# Mutating a minibinder against a Rotaria RNA methyltransferase

The target is an RNA methyltransferase from Rotaria, possibly a single domain of it.

Target sequence: MQRGTGDKENFVLDNDVDLANIKTEYDTIIAFSVTKWVHLNFGDEGLKRFFKRLYRTLLPGGRLILEPQPWPSYRLKRRMTKDITDTYNRIELKPTDFVSYLLSTEVGFESCTTIATPSHMHKGFQRSMFLFIKSSNILEN

Starting minibinder: EKLRIAIFLGDDDSEEIRILELDGYVENIEKLKEKVDEKIEEDDDEENKRQLKKLKYVIDLLRQ

Computed backbone of the complex, before any changes:
């Protein structure tokens, strides 16, 4: 990832592709602990665009496995830029809203289930992981 | 059967996202797990290893 003029992430913020031109490429996407970074750097609209891109690039019947960071983890540490702080203060789409948003007609996932964490891993895996399914009946792309 | 899978890994305190994209070239779940095991062996950071082990657990669930 490039530094200096701003954070760049080819897949997260596709400078060269709008949402209408996203190719369906994947049967599975796994995203652990990435939503906080997208959210703080690009606000609600950037995160929504990221979610829509994940959905559109999945094949019909495809799967998204998401582990979001909870809202308390968004508390800003020292050395926050003014831009990050301003973005934090403007956030309206909270992590507790992500499941309903991803299932809404804005994105379109068909279902969501919580992935169980084995007891021997519980202390290191305190966060919920969600499995979203894209409908096999979609006639797009 | 080939897997077309994209993997995004971040952490709570980093301003960076690690991307592990395994698109179109993974022959099956077992090959994917082998690649994740290789990355676990290479990594010296215990937090990164924990995240990779979580990834391996989730990948194993895809087989079922």
């Amino acid at each position: 990832m490039q530094r200096g003029t701003g954070d760049k992430e080819n897949f997260v913020l596709d400078n060269d592709v709008d949402l209408a031109n996203i190719k369906t490429e994947y049967d599975t996407i796994i995203a652990f602990s990435v939503t906080k970074w997208v959210h703080l750097n690009f606000g609600d609209e950037g995160l929504k665009r990221f979610f829509k891109r994940l959905y559109r690039t999945l094949l019909p019947g495809g799967r998204l496995i998401l582990e979001p960071q909870p809202w308390p983890s968004y508390r800003l540490k020292r050395r926050m830029t003014k831009d990050i702080t301003d973005t934090y203060n403007r956030i309206e789409l909270k992590p507790t809203d992500f499941v309903s948003y991803l299932l809404s007609t804005e994105v379109g996932f068909e279902s969501c289930t919580t992935i169980a964490t084995p007891s021997h891993m519980h202390k290191g895996f305190q966060r919920s992981m969600f499995l979203f399914i894209k409908s096999s009946n979609i006639l797009e792309n | 059967e080939k897997l077309r899978i994209a993997i995004f890994l971040g952490d709570d305190d980093s301003e960076e996202i690690r991307i592990l994209e395994l698109d179109g070239y993974v022959e099956n779940i077992e090959k994917l797990k082998e690649k994740v095991d290789e990355k676990i062996e290479e990594d010296d950071d215990e937090e990164n290893k924990r995240q990779l082990k979580k990834l391996k657990y989730v990948i194993d669930l895809l087989r079922q």

All structures and effects on binding described here were computed, not measured.

## 1. R4K+L55E+L61F

For this binder, R4K+L55E+L61F was predicted to hinder binding severely. K4, on the binder's first strand, kept the arginine's backbone hydrogen bonds and added a salt bridge to target E25, while F61 settled against target I115. In the second helix, however, L55 had rested on target I30 and F32, and the glutamate only grazed F32. Putting a charge beside that hydrophobic patch was the likeliest cost.

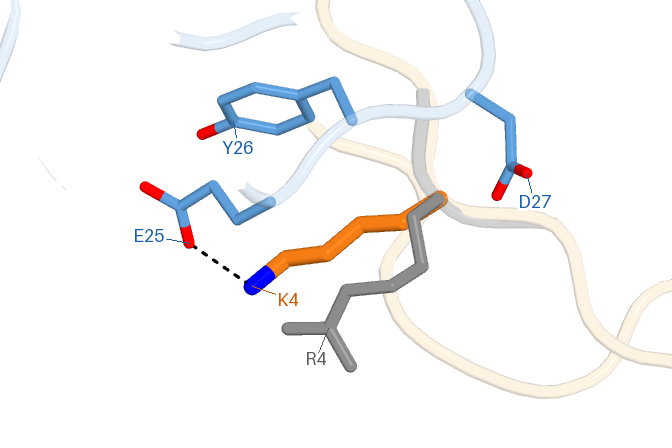
R4K near target E25, Y26 and D27, with the old side chain gray, the new one orange and target residues blue. Here and below, any dashes link polar atoms that lie close in one sampled model; only those that persist from model to model count as bonds in the text.

## 2. A6G+L9F

With A6G+L9F, the binder was expected to bind less tightly. Glycine kept the first strand's backbone pairing with target T28 and I30 but lost alanine's contact with target Y26. F9 lay on target F32, as leucine had. Glycine's flexibility may have loosened the strand, though the bulkier F9 could also have contributed.

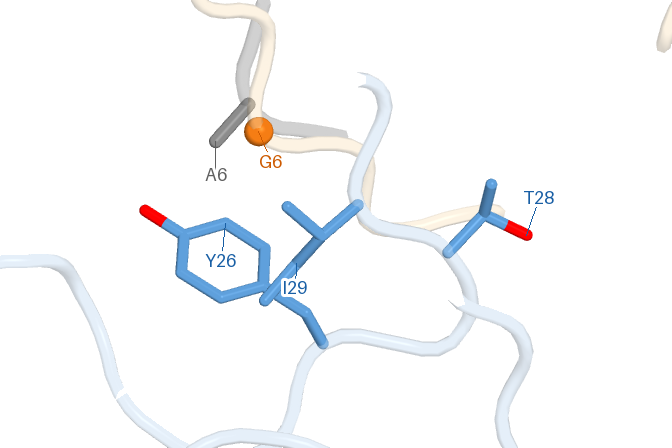
A6G with target Y26, T28 and I29.

## 3. D11V+D12M

The binder bearing D11V+D12M was predicted to stick less well than the parent. In the loop after the first strand, D12 had made a salt bridge to target R127 and a backbone hydrogen bond to target K36, whereas D11 had hardly reached the target. Neither replacement held a contact, and the binder shifted. Hydrophobic side chains seemed poorly suited to this basic patch.

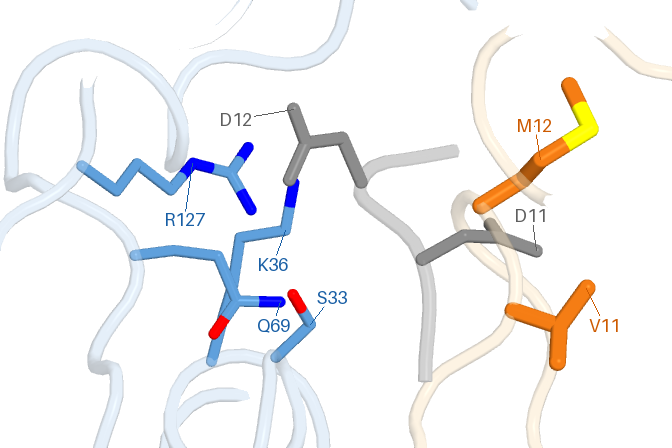
D11V and D12M with target S33, K36, Q69 and R127.

## 4. L9A+E15N

In the model, L9A+E15N appeared to compromise binding. Alanine was too short to cover target F32 as L9 had. In the loop, N15 leaned on target W37 in place of E15's backbone hydrogen bond, and binder E21 lost its hydrogen bond to target Y26. Uncovering the F32 ring was a plausible cause.

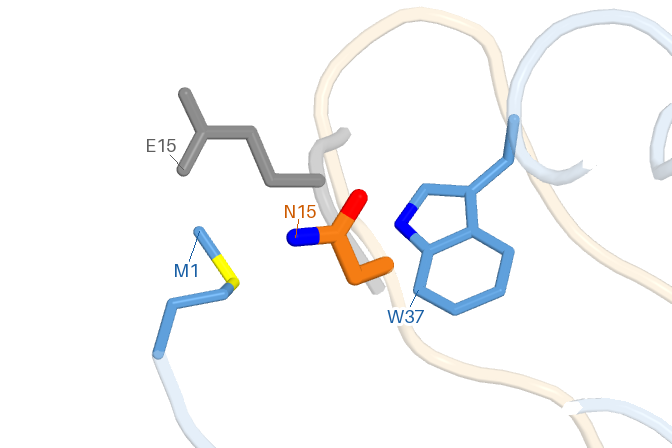
E15N with target M1 and W37.

## 5. F8Q+E15L

With F8Q+E15L, the design likely ranked alongside the parent in predicted binding, and the parent was kept. Q8 gave up phenylalanine's contacts with target I29, A31 and V34 but still touched target F11 and paired its backbone with target I30 and F32. L15 lay against target W37. Either the backbone mattered more than the ring at position 8, or the leucine made up the loss.

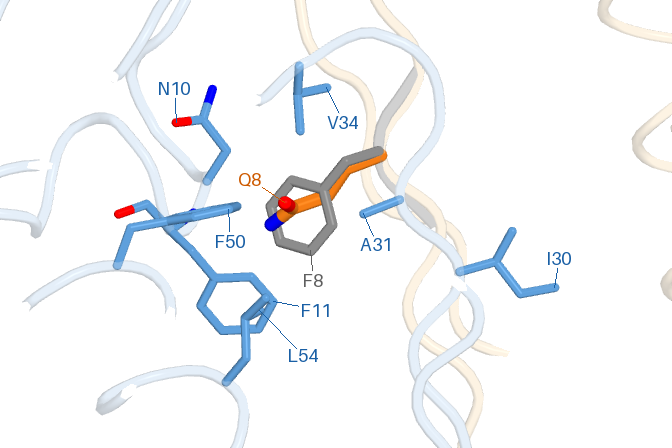
F8Q with target F11, I30, A31, V34, F50 and L54.

## 6. I5F+K39M

With I5F+K39M in place, predicted binding rose, and this mutant became the parent. F5 sat on target T28, as isoleucine had, and position 39, in the first helix, stayed clear of the target. The binder shifted: on its second strand, I19 met target V12 and L13, and E21 hydrogen-bonded to the backbone of target F11, while the loop lost bonds to target K36 and W37. The new seating may have helped, but neither mutation could be credited alone.

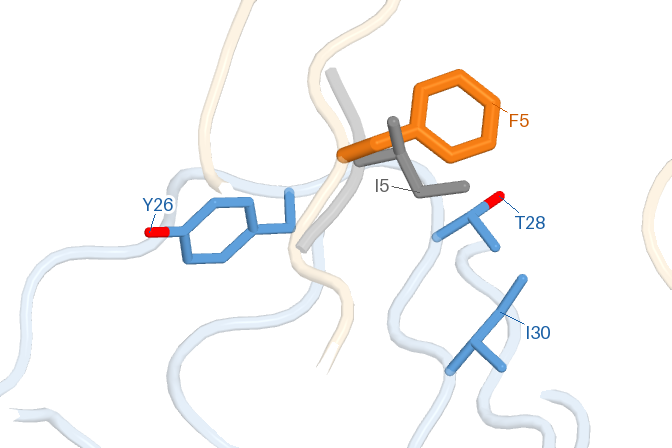
I5F with target Y26, T28 and I30.

## 7. E1N+L20I+D23E

For this binder, E1N+L20I+D23E was predicted to help binding, and all three mutations were carried forward. None of the new side chains held a target contact, and E23 even gave up the aspartate's hydrogen bond to target Y26. The gains were in the loop, where binder D12 recovered its backbone bond to target K36, and binder S14 and E15 engaged target W37. The benefit was presumably indirect.

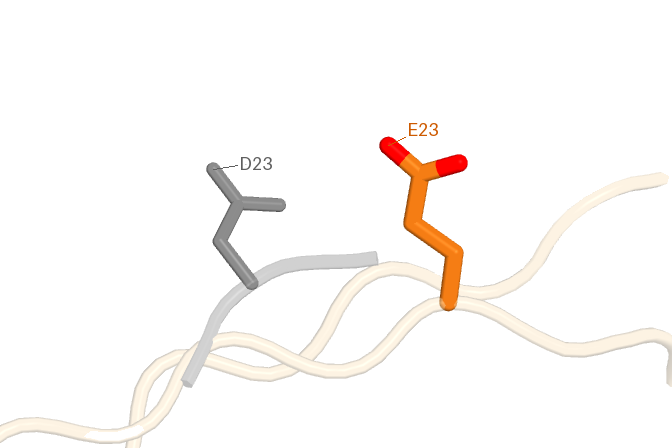
D23E, with the old binder laid onto the new pose and no target residue near enough to draw.

## 8. L3M+R18L+K54E

With L3M+R18L+K54E, weaker binding was expected. M3 kept the contact with target D27, and L18 traded target Q2 for R3. In the second helix, K54 had laid its aliphatic stem along target F32, M121 and M129 and formed a salt bridge with target E67. Glutamate lost M121 and set one negative charge beside another, which probably explained much of the decline.

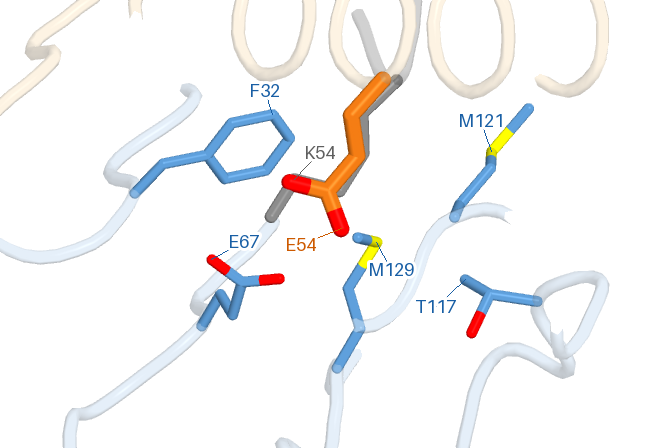
K54E with target F32, E67, M121 and M129.

## 9. I20L+I59V

The binder bearing I20L+I59V was modelled as sticking less well than the parent. Position 20, on the second strand, had no lasting target contact with either side chain, and V59, in the second helix, only brushed target I30. The contacts did not explain the result; altered packing within the binder was one possibility.

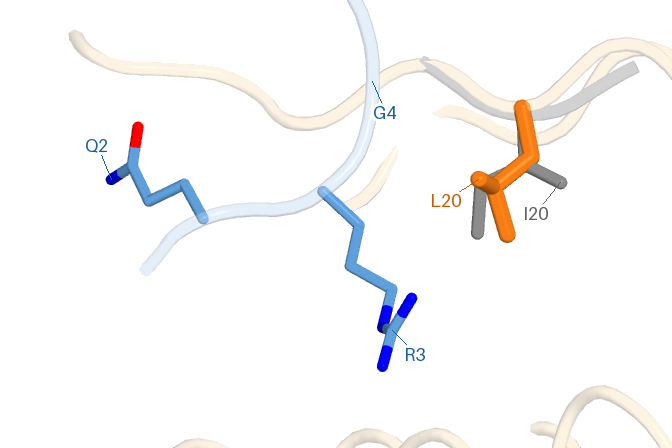
I20L with target Q2, R3 and G4.

## 10. D12Y+V36I

In the predictions, D12Y+V36I appeared to weaken binding. D12 had been bonded to target K36, Q69 and R127, whereas tyrosine merely skimmed the last two. The binder moved, and its D11, S14 and E15 let go of target W37. Since position 36, in the first helix, stayed away from the target, losing the carboxylate that anchored the loop was the more likely cause.

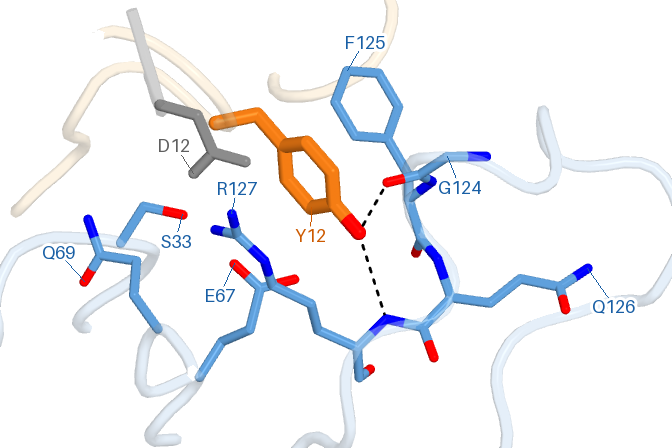
D12Y with target S33, E67, Q69 and R127.

## 11. E16V+R18T

With E16V+R18T, the design likely fell below the parent in predicted binding. Loop residue E16 and second-strand R18 had reached T5 and Q2 at the target's N-terminus, and the shorter, branched replacements reached neither. Binder S14 and E15 also came away from target W37, although binder I17 moved onto it. A disturbed loop may have mattered as much as the lost peripheral contacts.

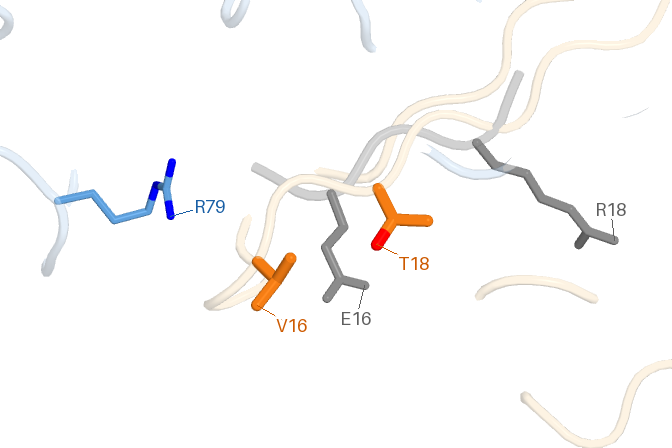
E16V and R18T near target R79, with the old binder laid onto the new pose.

## 12. K2E+D12M+I17P

With K2E+D12M+I17P in place, predicted binding fell sharply. E2 remained on the fringe of target D27. M12 lost aspartate's polar bonds to target K36, Q69 and R127, and P17 left isoleucine's hydrophobic site on target V12, L13 and V34 for W37. Removing the loop's charged anchor while constraining its backbone with proline probably compounded the damage.

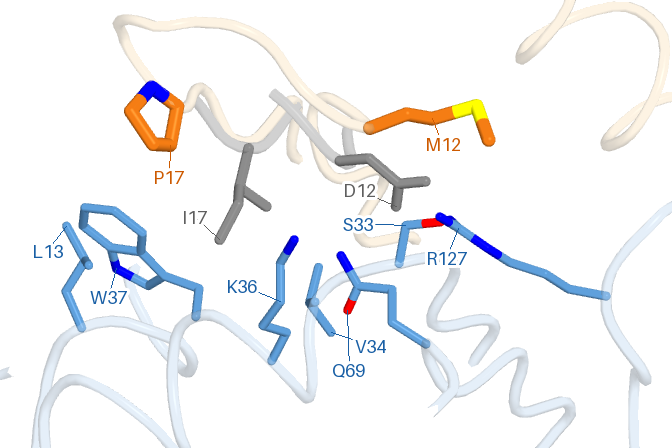
D12M and I17P with target L13, V34, K36, W37, Q69 and R127.

## 13. A6H+N48F

For this binder, A6H+N48F was predicted to improve binding, and the mutant became the parent. H6 kept alanine's backbone pairing with target T28 and I30 and its contact with target Y26, now made through a ring. F48, in the second helix, did not engage the target. Binder F8 gained contacts with target V34 and L54, suggesting a more snugly seated strand, though either mutation could have been responsible.

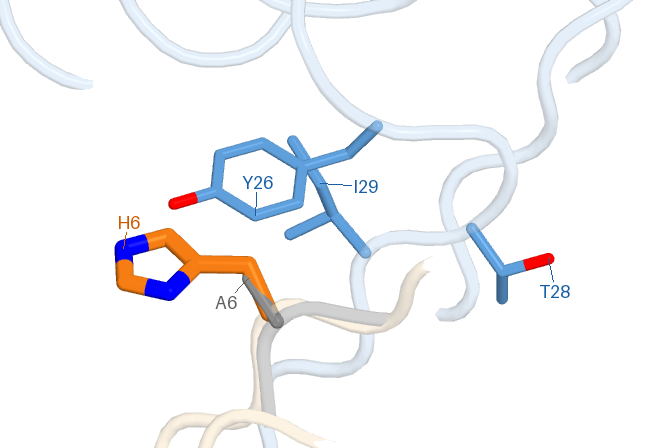
A6H with target Y26, T28 and I29.

## 14. H6F+D11R+Y57S

With H6F+D11R+Y57S, the binder was expected to bind about as tightly as the parent, which was retained. F6 touched target F11 as well as Y26, and R11 preserved the backbone hydrogen bond to target W37 despite the reversed charge. In the second helix, S57 lost tyrosine's hydrogen bond to the target A116 backbone and its packing against target P118, M121 and M129. Either those contacts were dispensable or the other mutations offset their loss.

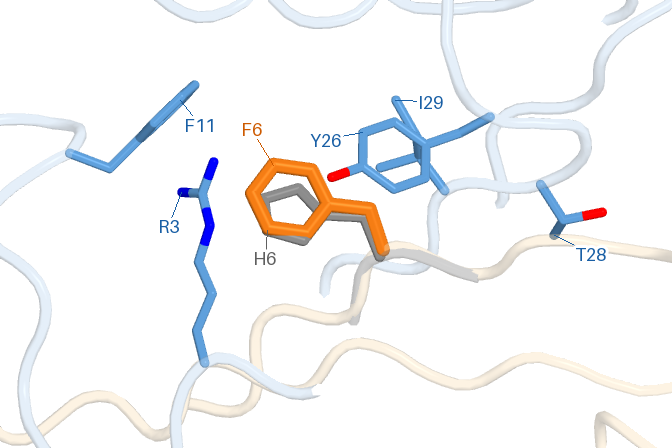
H6F with target F11, Y26, T28 and I29.

## 15. R4N+D13A+R50E

The binder bearing R4N+D13A+R50E was predicted to hold the target less well than the parent. N4 kept the strand pairing but lost arginine's salt bridge to target E25, and A13 lost the loop's salt bridge to target K77. In the second helix, E50 removed a like-charge pairing with target K123 but also gave up arginine's packing there and on target M121. The binder shifted, and the lost interactions apparently outweighed any electrostatic relief.

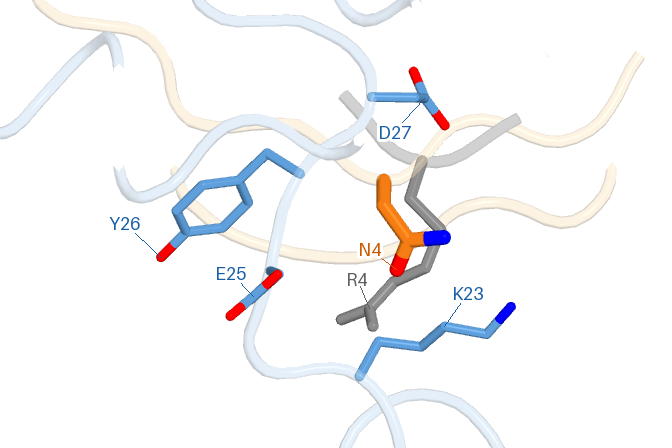
R4N with target K23, E25, Y26 and D27.

## 16. R18K+Q51V

In the model, R18K+Q51V appeared to compromise binding badly. Position 18 had no stable contact before or after. Q51, in the second helix, had hydrogen-bonded to target S33, which valine's side chain could not do, and binder D11 and E15 lost their hold on target W37. That hydrogen bond may have helped position helix and loop, and a β-branched valine also suits a helix poorly.

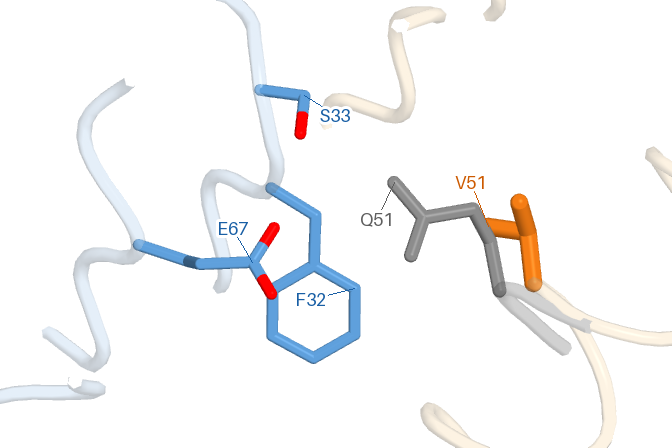
Q51V with target F32, S33 and E67.

## 17. I17P+R18M

With I17P+R18M, the design likely ranked below the parent in predicted binding. Proline again moved onto target W37, abandoning isoleucine's contacts with target F11 and V34, while M18 picked up target K8. The binder shifted, and its S14 and E15 came off W37. As in mutant 12, proline seemed to reshape the loop unfavorably, though it was never tested alone.

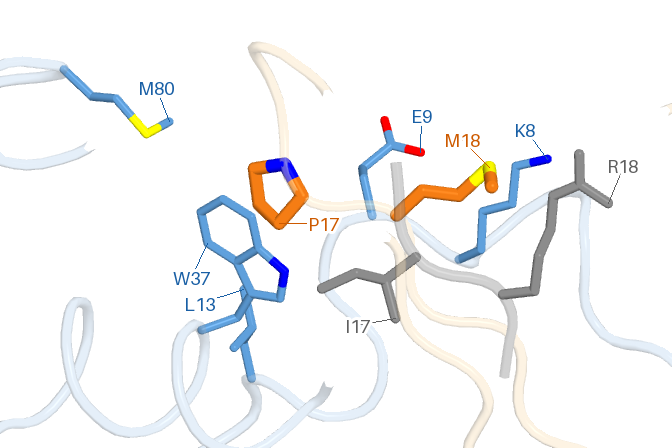
I17P and R18M with target K8, E9, L13 and W37, the old binder laid onto the new pose.

## 18. I7K+K35F+R50E

With I7K+K35F+R50E in place, predicted binding dropped steeply. I7 had rested on target I30, whereas lysine lay by target F32 and S33. Binder K2 took over R4's backbone pairing with target D27, suggesting that the first strand had slipped out of register. E50 moved from target M121 and K123 to H122 and F125, and F35 made no contact. A charge on the strand's hydrophobic face was the likeliest culprit.

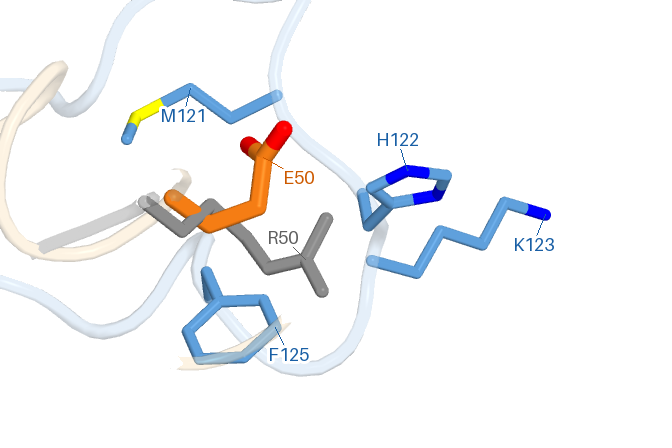
R50E with target M121, H122, K123 and F125.

## The final design

The best design was mutant 13, carrying E1N+I5F+A6H+L20I+D23E+K39M+N48F. It was predicted to bind far better than the start, with a confidently modelled interface.

Final sequence: NKLRFHIFLGDDDSEEIRIIELEGYVENIEKLKEKVDEMIEEDDDEEFKRQLKKLKYVIDLLRQ

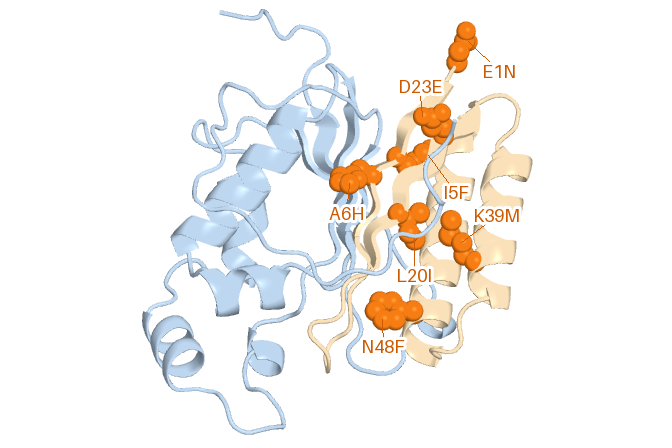
The final complex, with the target pale blue, the binder pale orange and side chains that differ from the start as orange spheres.

## What this target wants

The predictions favored a binder strand, residues 4 to 10, paired through its backbone with the target from D27 to F32. Hydrophobic side chains at binder positions 7, 9 and 55 covered target I30 and F32, with leucine preferred at 9. Phenylalanine suited position 5, and a ring suited position 6 beside target Y26. F8 and Y57 packed extensively, yet each could be replaced alongside other mutations at little predicted cost.

Around this core, the models favored complementary polar groups: binder R4 against target E25, D12 against R127 and Q69, D13 against K77, Q51 against S33, and K54 against E67. They also favored isoleucine at binder position 17, on target V34, and a loop resting against target W37.

The predictions argued against charges at binder positions 7 and 55, glutamate at 50 or 54, glycine at 6, proline at 17, valine at 51 and any loss of D12. Every mutant combined mutations, so these preferences remain inferences, best supported at D12, where each replacement accompanied weaker predicted binding.